The target was an ATPase from Marivirga lumbricoides.

Target sequence: MVAIEQINYIKSPSSKIYKTLTTQEGLSNIWTPKLKVKPEIGFVNEFDFDEGYLTKMKVQELRGNKWVLWECIDSDPEWVETKVSFELSENENVTTIVLKHFDWKEMTGFYRWCNYNWAMFLWRLKKYCEK

Starting nanobody, numbered sequentially rather than by an antibody scheme: DVQLVESGGGLVQPGGSLRLSCAASGRTVSDYAMGWFRQAPGKAREFVVAINWEDFILDAVSLEGRFTISRDNAKNTVYLQINSLRPEDTAVYYCASTGSPNSFFWHREKVYAYWGQGTLVTVSS

Predicted starting complex, target first:
Amino acid sequence: MVAIEQINYIKSPSSKIYKTLTTQEGLSNIWTPKLKVKPEIGFVNEFDFDEGYLTKMKVQELRGNKWVLWECIDSDPEWVETKVSFELSENENVTTIVLKHFDWKEMTGFYRWCNYNWAMFLWRLKKYCEK
Amino acid sequence: DVQLVESGGGLVQPGGSLRLSCAASGRTVSDYAMGWFRQAPGKAREFVVAINWEDFILDAVSLEGRFTISRDNAKNTVYLQINSLRPEDTAVYYCASTGSPNSFFWHREKVYAYWGQGTLVTVSS
């Protein structure tokens, strides 16, 4: 099992970052405009990246302003059963975010494409939250 | 209207090489993901290799790097270089283009909306 791991430093309160990562309004501004999201444990978030190619992410854990964990239950075969986590740690006026997309079976070309895209996701999150 | 026209197929001997071309019209190949798929007789169509708008390349690991994609933006054309040909590579080869310019799952057939008619590659045993 392998993991994509990314770090970023965002000049924004962890509460704003957490809200952006857990709401329809927030994620639609940084990831995909076609989605259904609720910050409820057990809710199945839906993301549409490719005109009906849905990715379904079950919300497994939430700790306000600190932690989000999703499990992929339906998507591309390489994503199914993988997990995405966001860990937030605020110190003074900067929040450190650690993103992991883990439980991949192997480091494929698609894994490397996703690694690039997760870095861009964090860049968009930073720009959105710092404005 | 989007059209994709493959060419370059033919009969080759095992161990040989072949270069296929896909000339596109009605869209700019550098704005989308462009892929090569193949279908052997009696089998499902399978992914071979693709290139996207940022020059990322995804290939089928089972093909052991023998298939190389490239793009010539000035000619609006995508190429497939096939090396070390084996009888199992005998198939109709299709060029395809994704429906969306920002396709995320561009290694999967179901996100491809436009297809050429295919070019036959036969590897004699």
């Amino acid at each position: 099992m392998v993991a994509i791991e990314q770090i970023n430093y965002i000049k924004s309160p962890s509460s704003k970052i957490y809200k952006t990562l857990t709401t329809q309004e927030g994620l639609s501004n940084i990831w995909t405009p076609k989605l259904k999201v609720k910050p409820e444990i057990g809710f199945v978030n839906e993301f549409d990246f490719d005109e009906g190619y849905l990715t379904k992410m079950k919300v497994q854990e939430l700790r306000g302003n600190k932690w989000v964990l999703w499990e992929c239950i339906d998507s591309d075969p390489e994503w199914v059963e993988t997990k995405v986590s966001f860990e937030l740690s605020e110190n003074e006026n900067v929040t450190t975010i650690v993103l992991k997309h883990f439980d991949w079976k192997e480091m494929t070309g698609f894994y490397r494409w996703c690694n690039y895209n997760w870095a861009m996701f964090l860049w968009r999150l930073k720009k959105y939250c710092e404005k | 209207d989007v059209q994709l026209v493959e060419s370059g197929g033919g009969l080759v001997q095992p161990g040989g090489s072949l270069r296929l071309s896909c000339a596109a019209s009605g869209r700019t190949v550098s704005d989308y993901a462009m892929g090569w798929f193949r279908q052997a007789p009696g089998k499902a169509r399978e992914f071979v290799v693709a290139i996207n708008w940022e020059d990322f390349i995804l290939d089928a690991v089972s093909l052991e790097g023998r298939f190389t994609i490239s793009r010539d933006n000035a000619k609006n054309t995508v190429y497939l270089q096939i090396n070390s040909l084996r009888p199992e590579d005998t198939a109709v080869y299709y060029c395809a283009s994704t429906g969306s310019p920002n396709s995320f799952f561009w290694h999967r057939e179901k996100v491809y909306a436009y297809w050429g008619q295919g070019t036959l590659v036969t590897v004699s045993s």

All structures and binding outcomes described here were computed by a predictive model, and none was measured.

## Candidate 1

Once p.Phe56Val and p.Arg108Lys were introduced, the nanobody became a weaker predicted binder. In the starting design, binder Phe56 in CDR2 had rested against the target's helical residues Trp113 and Tyr116. Binder Arg108 in CDR3 had touched target Tyr53 and formed salt bridges with Asp76 and Glu78. Valine offers less surface and lysine fewer hydrogen-bonding options, but without a reliable pose neither could be blamed. The starting sequence remained the working design.

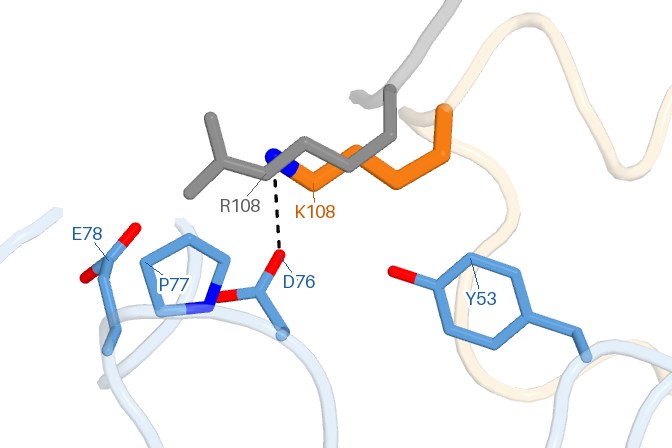
The p.Arg108Lys site near target Tyr53, Asp76 and Glu78, with the old side chain gray, the new one orange and target residues blue. Each close-up shows one of several predicted models, with close polar atoms joined by dashes; the text follows the consensus of the predictions, so the two can differ.

## Candidate 2

The interaction made by the p.Phe56Trp, p.Phe104Pro and p.Phe105His variant lost much of its predicted strength. In CDR3, binder Phe104 had nestled among target Phe49, Trp79, Phe110, Cys114 and Asn117, while binder Phe105 met target Phe49, Tyr53, Asp76 and Phe110. The variant could not be placed with confidence. Proline may have distorted a backbone that had hydrogen-bonded to target Asp50 and Trp113.

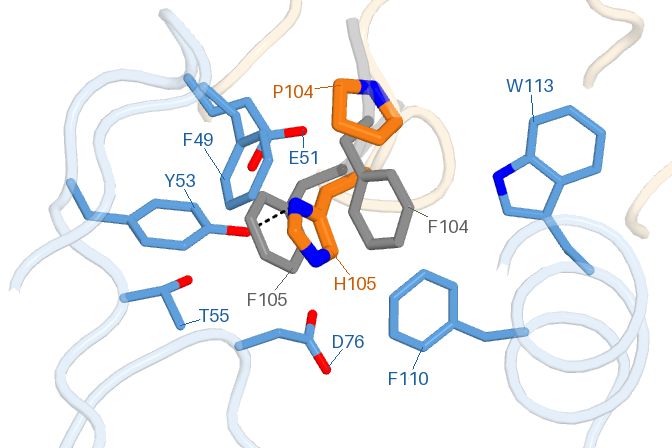
The p.Phe104Pro and p.Phe105His sites near target Phe49, Tyr53, Phe110 and Trp113.

## Candidate 3

Grafting p.Ser100Glu and p.Ser103Glu onto the working design greatly loosened its modelled grip. Binder Ser100 had grazed target Glu51, and binder Ser103 had hydrogen-bonded to target Asp50. No dependable pose emerged, but repulsion between the new CDR3 carboxylates and this acidic loop was a plausible cause.

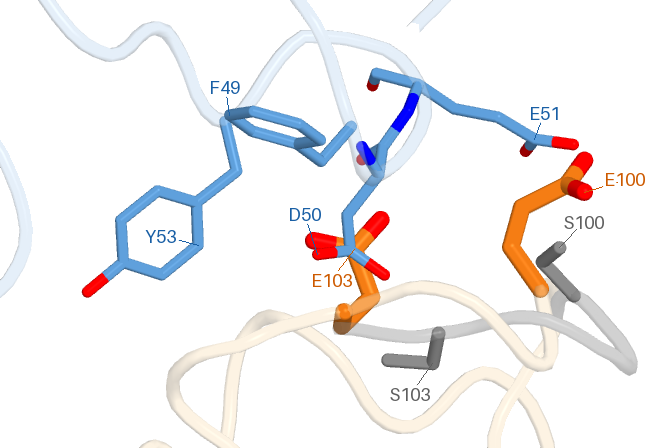
The p.Ser100Glu and p.Ser103Glu variant laid onto the earlier pose, beside target Asp50 and Glu51.

## Candidate 4

As a result of p.Phe105Val and p.Lys110Ser, much predicted affinity was lost. Binder Phe105 and Lys110 had both leaned on target Tyr53. Shortening them together may have left that ring poorly covered, although the new contacts were uncertain and the two effects could not be separated.

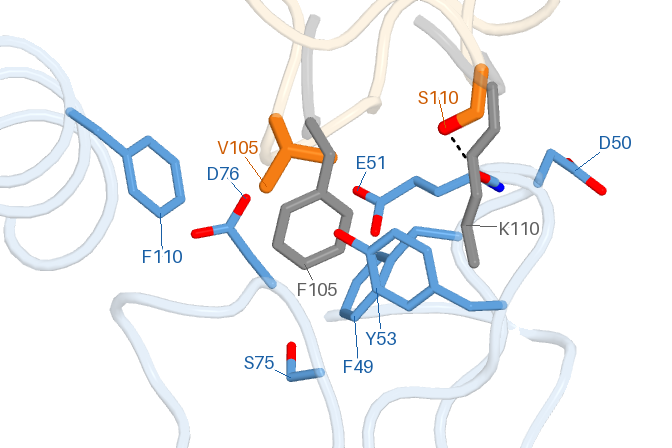
The p.Phe105Val and p.Lys110Ser sites near target Phe49, Tyr53 and Phe110.

## Candidate 5

The p.Ser103Gln, p.Phe104Lys and p.Arg108Tyr mutant honestly looked like a long step backward in the prediction. It altered the binder's hydrogen-bond partner for target Asp50, put a charge where a ring had met target aromatics, and removed the charge paired with target Asp76 and Glu78. Any of these could have mattered, and there was no trustworthy pose to decide among them.

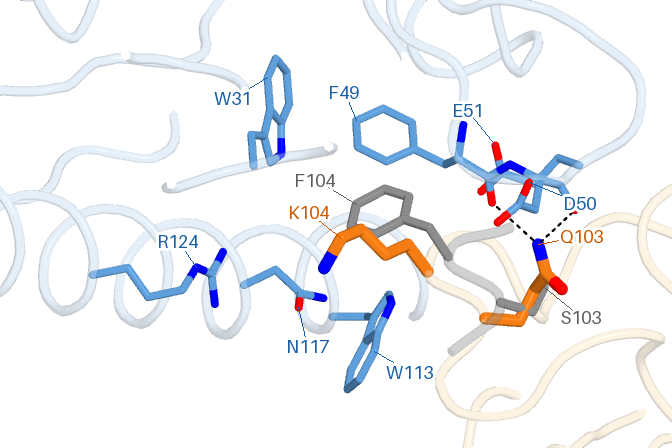
The p.Ser103Gln and p.Phe104Lys sites near target Phe49, Asp50 and Trp113.

## Candidate 6

Once p.Ala33Pro, p.Trp106Phe and p.Lys110Arg were introduced, the nanobody became a tighter predicted binder. Binder Phe106 lay against target Trp113 and binder Arg110 against target Tyr53, as their predecessors had. Position 33 in CDR1 made no stable target contact before or after.

Elsewhere, binder Phe56, Val61 and Phe104 gained contacts with target Arg112, Thr108 and Trp113, respectively, while Phe104 left target Phe49. This suggested a resettling against the target helix, attributable to no single mutation. All three entered the working design.

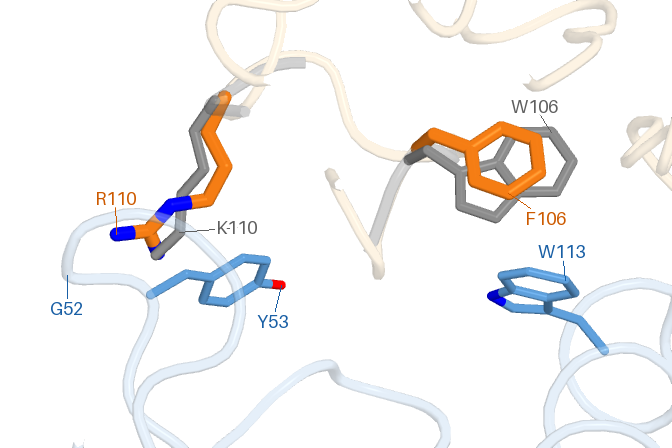
The p.Trp106Phe and p.Lys110Arg sites near target Gly52, Tyr53 and Trp113.

## Candidate 7

The interaction made by the p.Asn52Trp and p.His107Gln variant was predicted to be far weaker than the working design's. Binder Asn52 in CDR2 had only brushed target Trp113, while binder His107 had hydrogen-bonded to target Asp76 and rested on Phe110. Tryptophan may have crowded the interface, and glutamine lacks a ring for packing, but the pose was too uncertain to check either idea.

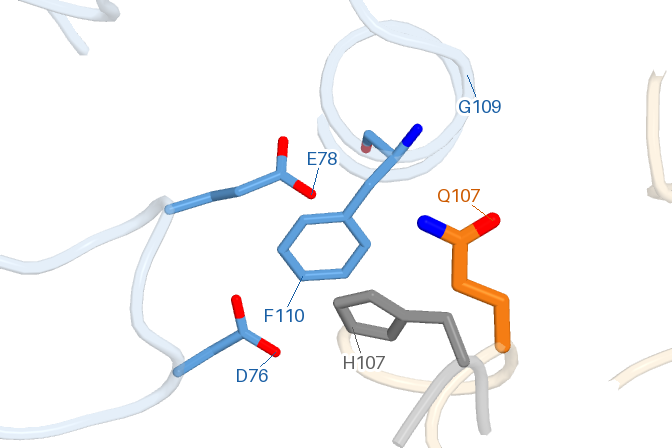
The p.His107Gln site near target Asp76, Glu78 and Phe110.

## Candidate 8

Grafting p.Leu58Phe, p.Phe104Tyr and p.Arg108Lys onto the working design sharply loosened its predicted grip, leaving no reliable pose. Binder Leu58 had touched target Gly109 and Trp113, and binder Phe104 had sat among target Trp79, Phe110 and Trp113. Larger side chains may have fitted poorly there, or lysine may have paired less well with target Asp76 and Glu78.

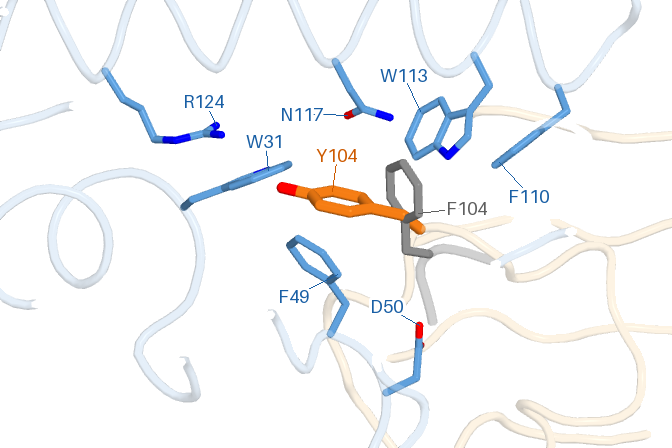
The p.Phe104Tyr site near target Phe49, Phe110, Trp113 and Asn117.

## Candidate 9

As a result of p.Leu58Met and p.Phe104His, predicted affinity was gained. The binder's flexible Met58 kept leucine's contacts with target Gly109 and Trp113 and also reached Phe110. Binder His104 gave up much of phenylalanine's packing but stayed against target Trp113 and added a side-chain hydrogen bond to it.

Nearby, binder Ser103 switched its hydrogen bond from target Asp50 to Glu51, and binder residues 104 and 105 also released Asp50. A compact polar ring may have suited the site, though methionine could equally have supplied the gain. Both mutations were carried forward.

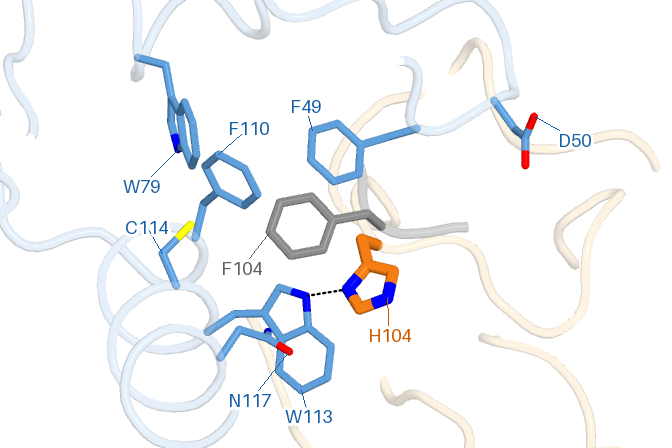
The p.Phe104His site near target Trp79, Phe110, Trp113 and Asn117.

## Candidate 10

The p.Phe56Trp, p.Arg108Tyr and p.Arg110Lys mutant looked like a step backward in predicted binding. Binder Tyr108 lay against target Tyr53, Asp76 and Pro77 but could not replace the salt bridges to Asp76 and Glu78. Binder Lys110 kept target Tyr53 but lost arginine's hydrogen bond to the Gly52 backbone. Binder Trp56 stayed on target Trp113 and traded Arg112 for Tyr116. The new packing probably failed to repay the lost polar contacts.

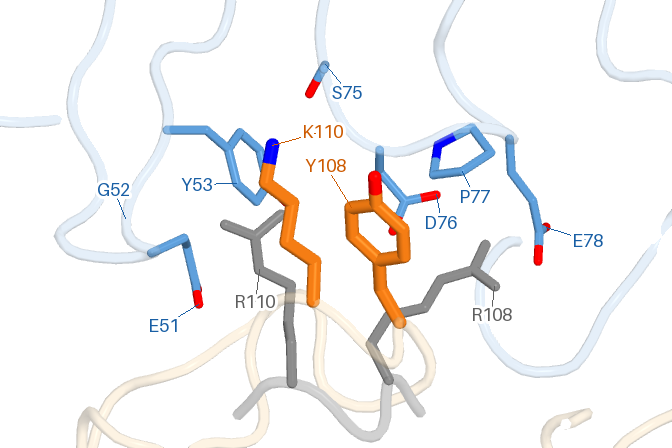
The p.Arg108Tyr and p.Arg110Lys sites near target Gly52, Tyr53, Asp76 and Glu78.

## Candidate 11

Once p.Ser103Trp, p.Phe105Val and p.Arg108Leu were introduced, the nanobody became a far weaker predicted binder, with no clear placement. Bulky tryptophan replaced a serine that had hydrogen-bonded to target Glu51, and valine removed a ring from beside target Tyr53. Leucine could not form salt bridges with target Asp76 and Glu78, a likely contributor that was not tested alone.

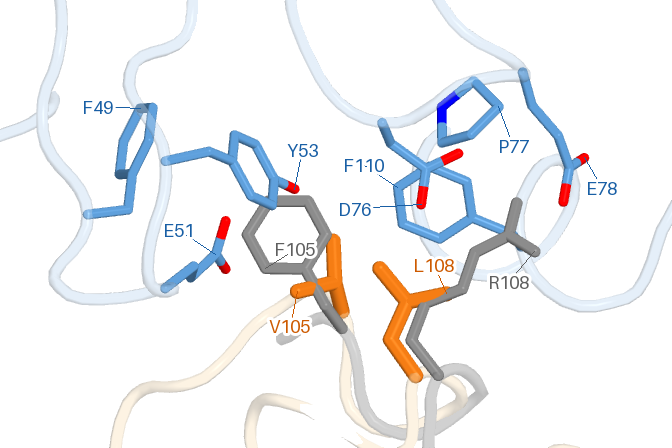
The p.Phe105Val and p.Arg108Leu sites near target Tyr53, Asp76, Glu78 and Phe110.

## Candidate 12

The interaction made by the p.Ser100Arg and p.Phe105Val variant kept roughly the predicted strength of the working design. Where serine had skimmed target Glu51, binder Arg100 formed a salt bridge with target Asp50. Binder Val105 retained target Tyr53 and Phe110, lost Phe49 and Asp76, and picked up Glu51. The new charge pair may have offset the lost ring, or both changes may have mattered little. Neither was adopted from this candidate.

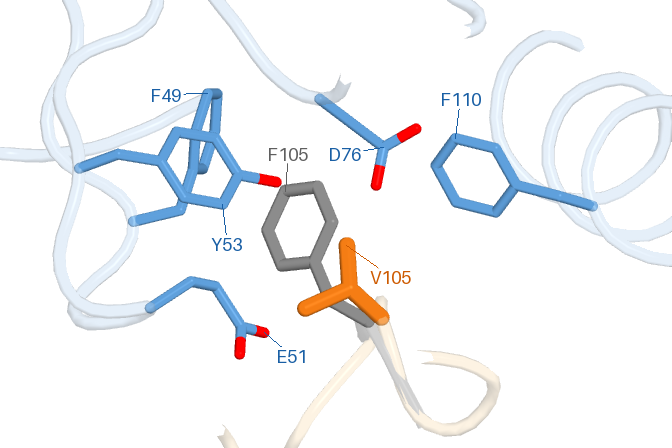
The p.Phe105Val site near target Glu51, Tyr53 and Phe110.

## Candidate 13

Grafting p.Phe56Asn, p.Phe106His, p.Arg110Val and p.Val111Asn onto the working design severely loosened its computed grip. Binder Phe56 and Phe106 had both covered target Trp113, binder Arg110 had engaged target Gly52 and Tyr53, and binder Val111 had touched target Glu51. The model settled on no convincing complex. More polar side chains around Trp113 and the loss of arginine's reach were both possible causes.

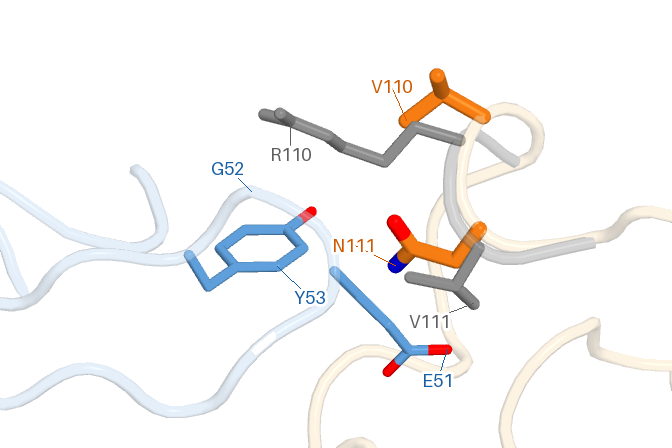
The p.Arg110Val and p.Val111Asn sites, with the variant laid onto the earlier pose, beside target Glu51, Gly52 and Tyr53.

## Candidate 14

As a result of p.Ser100Arg, p.Asn102Arg, p.Phe105Val and p.Glu109Leu, predicted affinity was gained. Binder Arg100 lay against target Asp50 and hydrogen-bonded to its backbone, while binder Val105 touched only target Glu51 and Phe110. Binder His107 moved its hydrogen bond from target Asp76 to Glu78, and binder Arg110 gained one to the backbone of target Glu51.

Comparison with candidate 12 pointed to p.Asn102Arg, p.Glu109Leu or both. Their own contacts explained little, since binder Arg102 scarcely reached target Glu51 and position 109 had no lasting contact. A more positive CDR3 may simply have suited this acidic surface. All four mutations joined the working design.

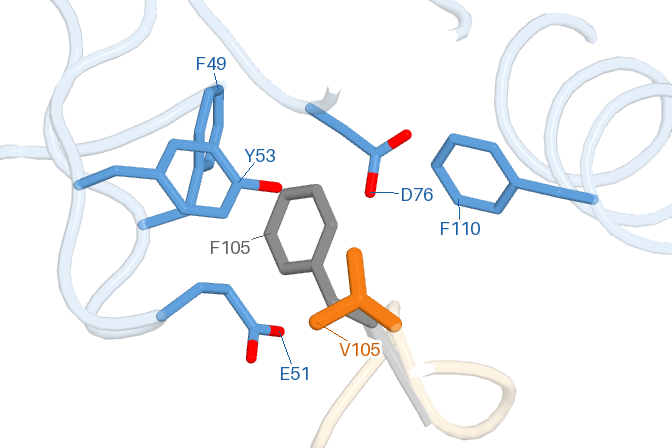
The p.Phe105Val site near target Phe49, Glu51 and Phe110.

## Candidate 15

The p.Val105Phe and p.His107Asn mutant frankly looked like a step backward in the model. Restoring binder Phe105 recovered contacts with target Tyr53 and Asp76. However, binder Asn107 only grazed target Glu78 and Phe110, where histidine had supplied a hydrogen bond and ring packing. That loss seemed the likelier cause, although the mutations were not separated.

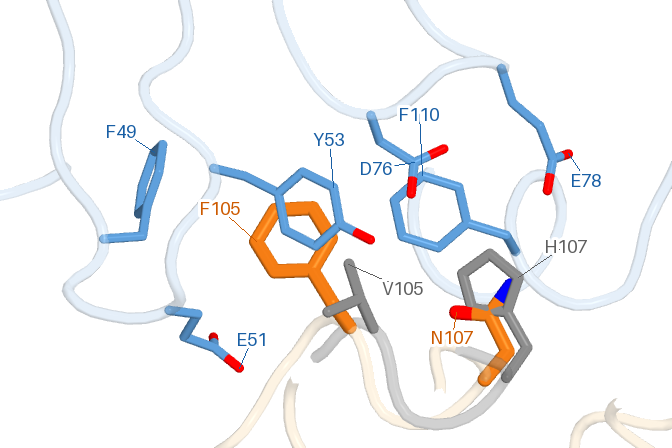
The p.Val105Phe and p.His107Asn sites near target Tyr53, Asp76, Glu78 and Phe110.

## Candidate 16

Once p.His104Lys and p.His107Phe were introduced, predicted binding became far weaker. The side chains of binder His104 and His107 had hydrogen-bonded to target Trp113 and Glu78, respectively, while resting on target aromatics. Lysine lacks the ring and phenylalanine the polar atoms, so each may have filled only half of histidine's role. No credible pose was available to confirm this.

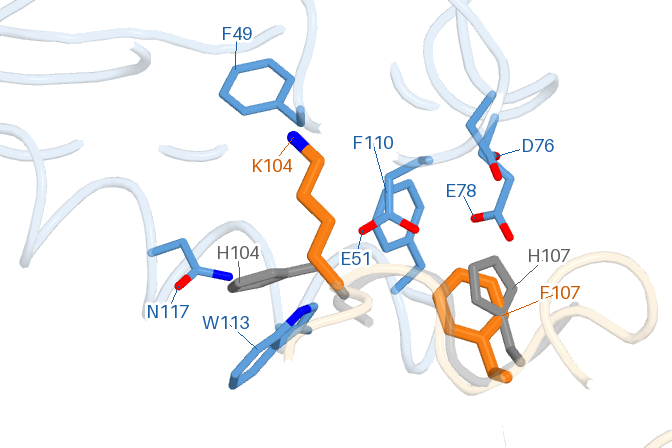
The p.His104Lys and p.His107Phe sites near target Glu78, Phe110 and Trp113.

## Candidate 17

The interaction made by the p.Asn52Met, p.Phe56Met and p.His104Ile variant lost a great deal of predicted strength. All three binder positions had bordered target Trp113, Asn52 only marginally. Removing the rings at 56 and 104, along with histidine's side-chain hydrogen bond, may have undone that cluster, though the new arrangement remained unresolved.

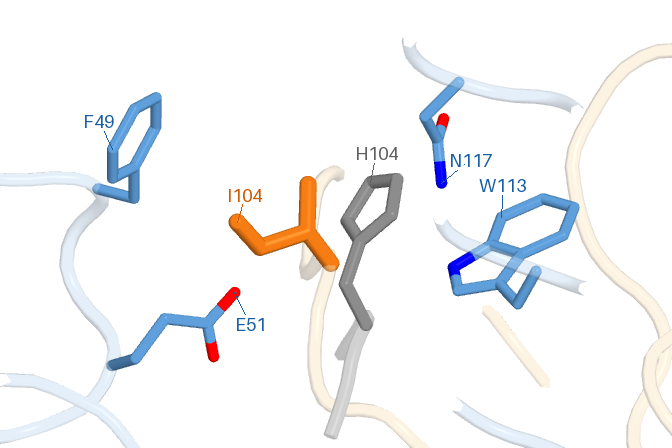
The p.His104Ile site near target Phe49, Glu51, Trp113 and Asn117.

## The resulting design

Candidate 14 was the best overall, with a confidently modelled interface and far better predicted binding than the start. It carried p.Ala33Pro, p.Leu58Met, p.Ser100Arg, p.Asn102Arg, p.Phe104His, p.Phe105Val, p.Trp106Phe, p.Glu109Leu and p.Lys110Arg.

Final sequence: DVQLVESGGGLVQPGGSLRLSCAASGRTVSDYPMGWFRQAPGKAREFVVAINWEDFIMDAVSLEGRFTISRDNAKNTVYLQINSLRPEDTAVYYCASTGRPRSHVFHRLRVYAYWGQGTLVTVSS

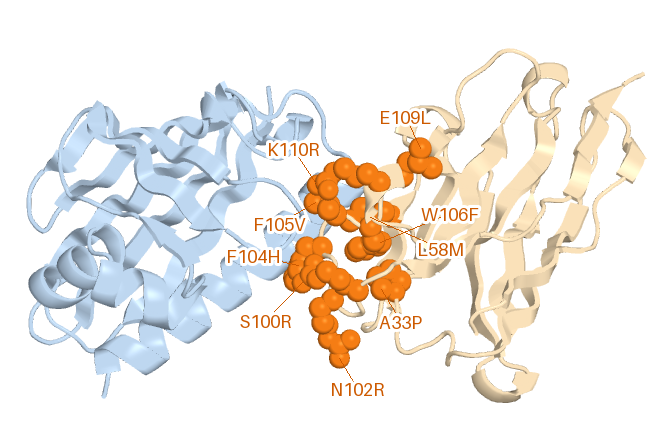
The whole final complex, with the target pale blue, the binder pale orange and side chains that differ from the start as orange spheres.

Because mutations always came in groups, preferences at single positions remained inferences. On the target's helical side, the predictions favored surrounding Trp113 with rings at binder positions 53, 56, 104 and 106, supported by a flexible Met58, while binder Glu54 held target Tyr116. Histidines at binder 104 and 107 combined packing with hydrogen bonding. Binder position 105 accepted phenylalanine or, in designs carrying Arg100, valine.

Toward the target's acidic loops, the predictions favored a positive CDR3: binder Arg108 against target Asp76 and Glu78, binder Arg100 and Arg110 along the target stretch from Asp50 to Tyr53, and a small hydrogen-bonding serine at binder 103. They disfavored combinations that put acids beside target Asp50 and Glu51, stripped rings from around target Trp113, enlarged binder Ser103, or replaced binder His107 or Arg108.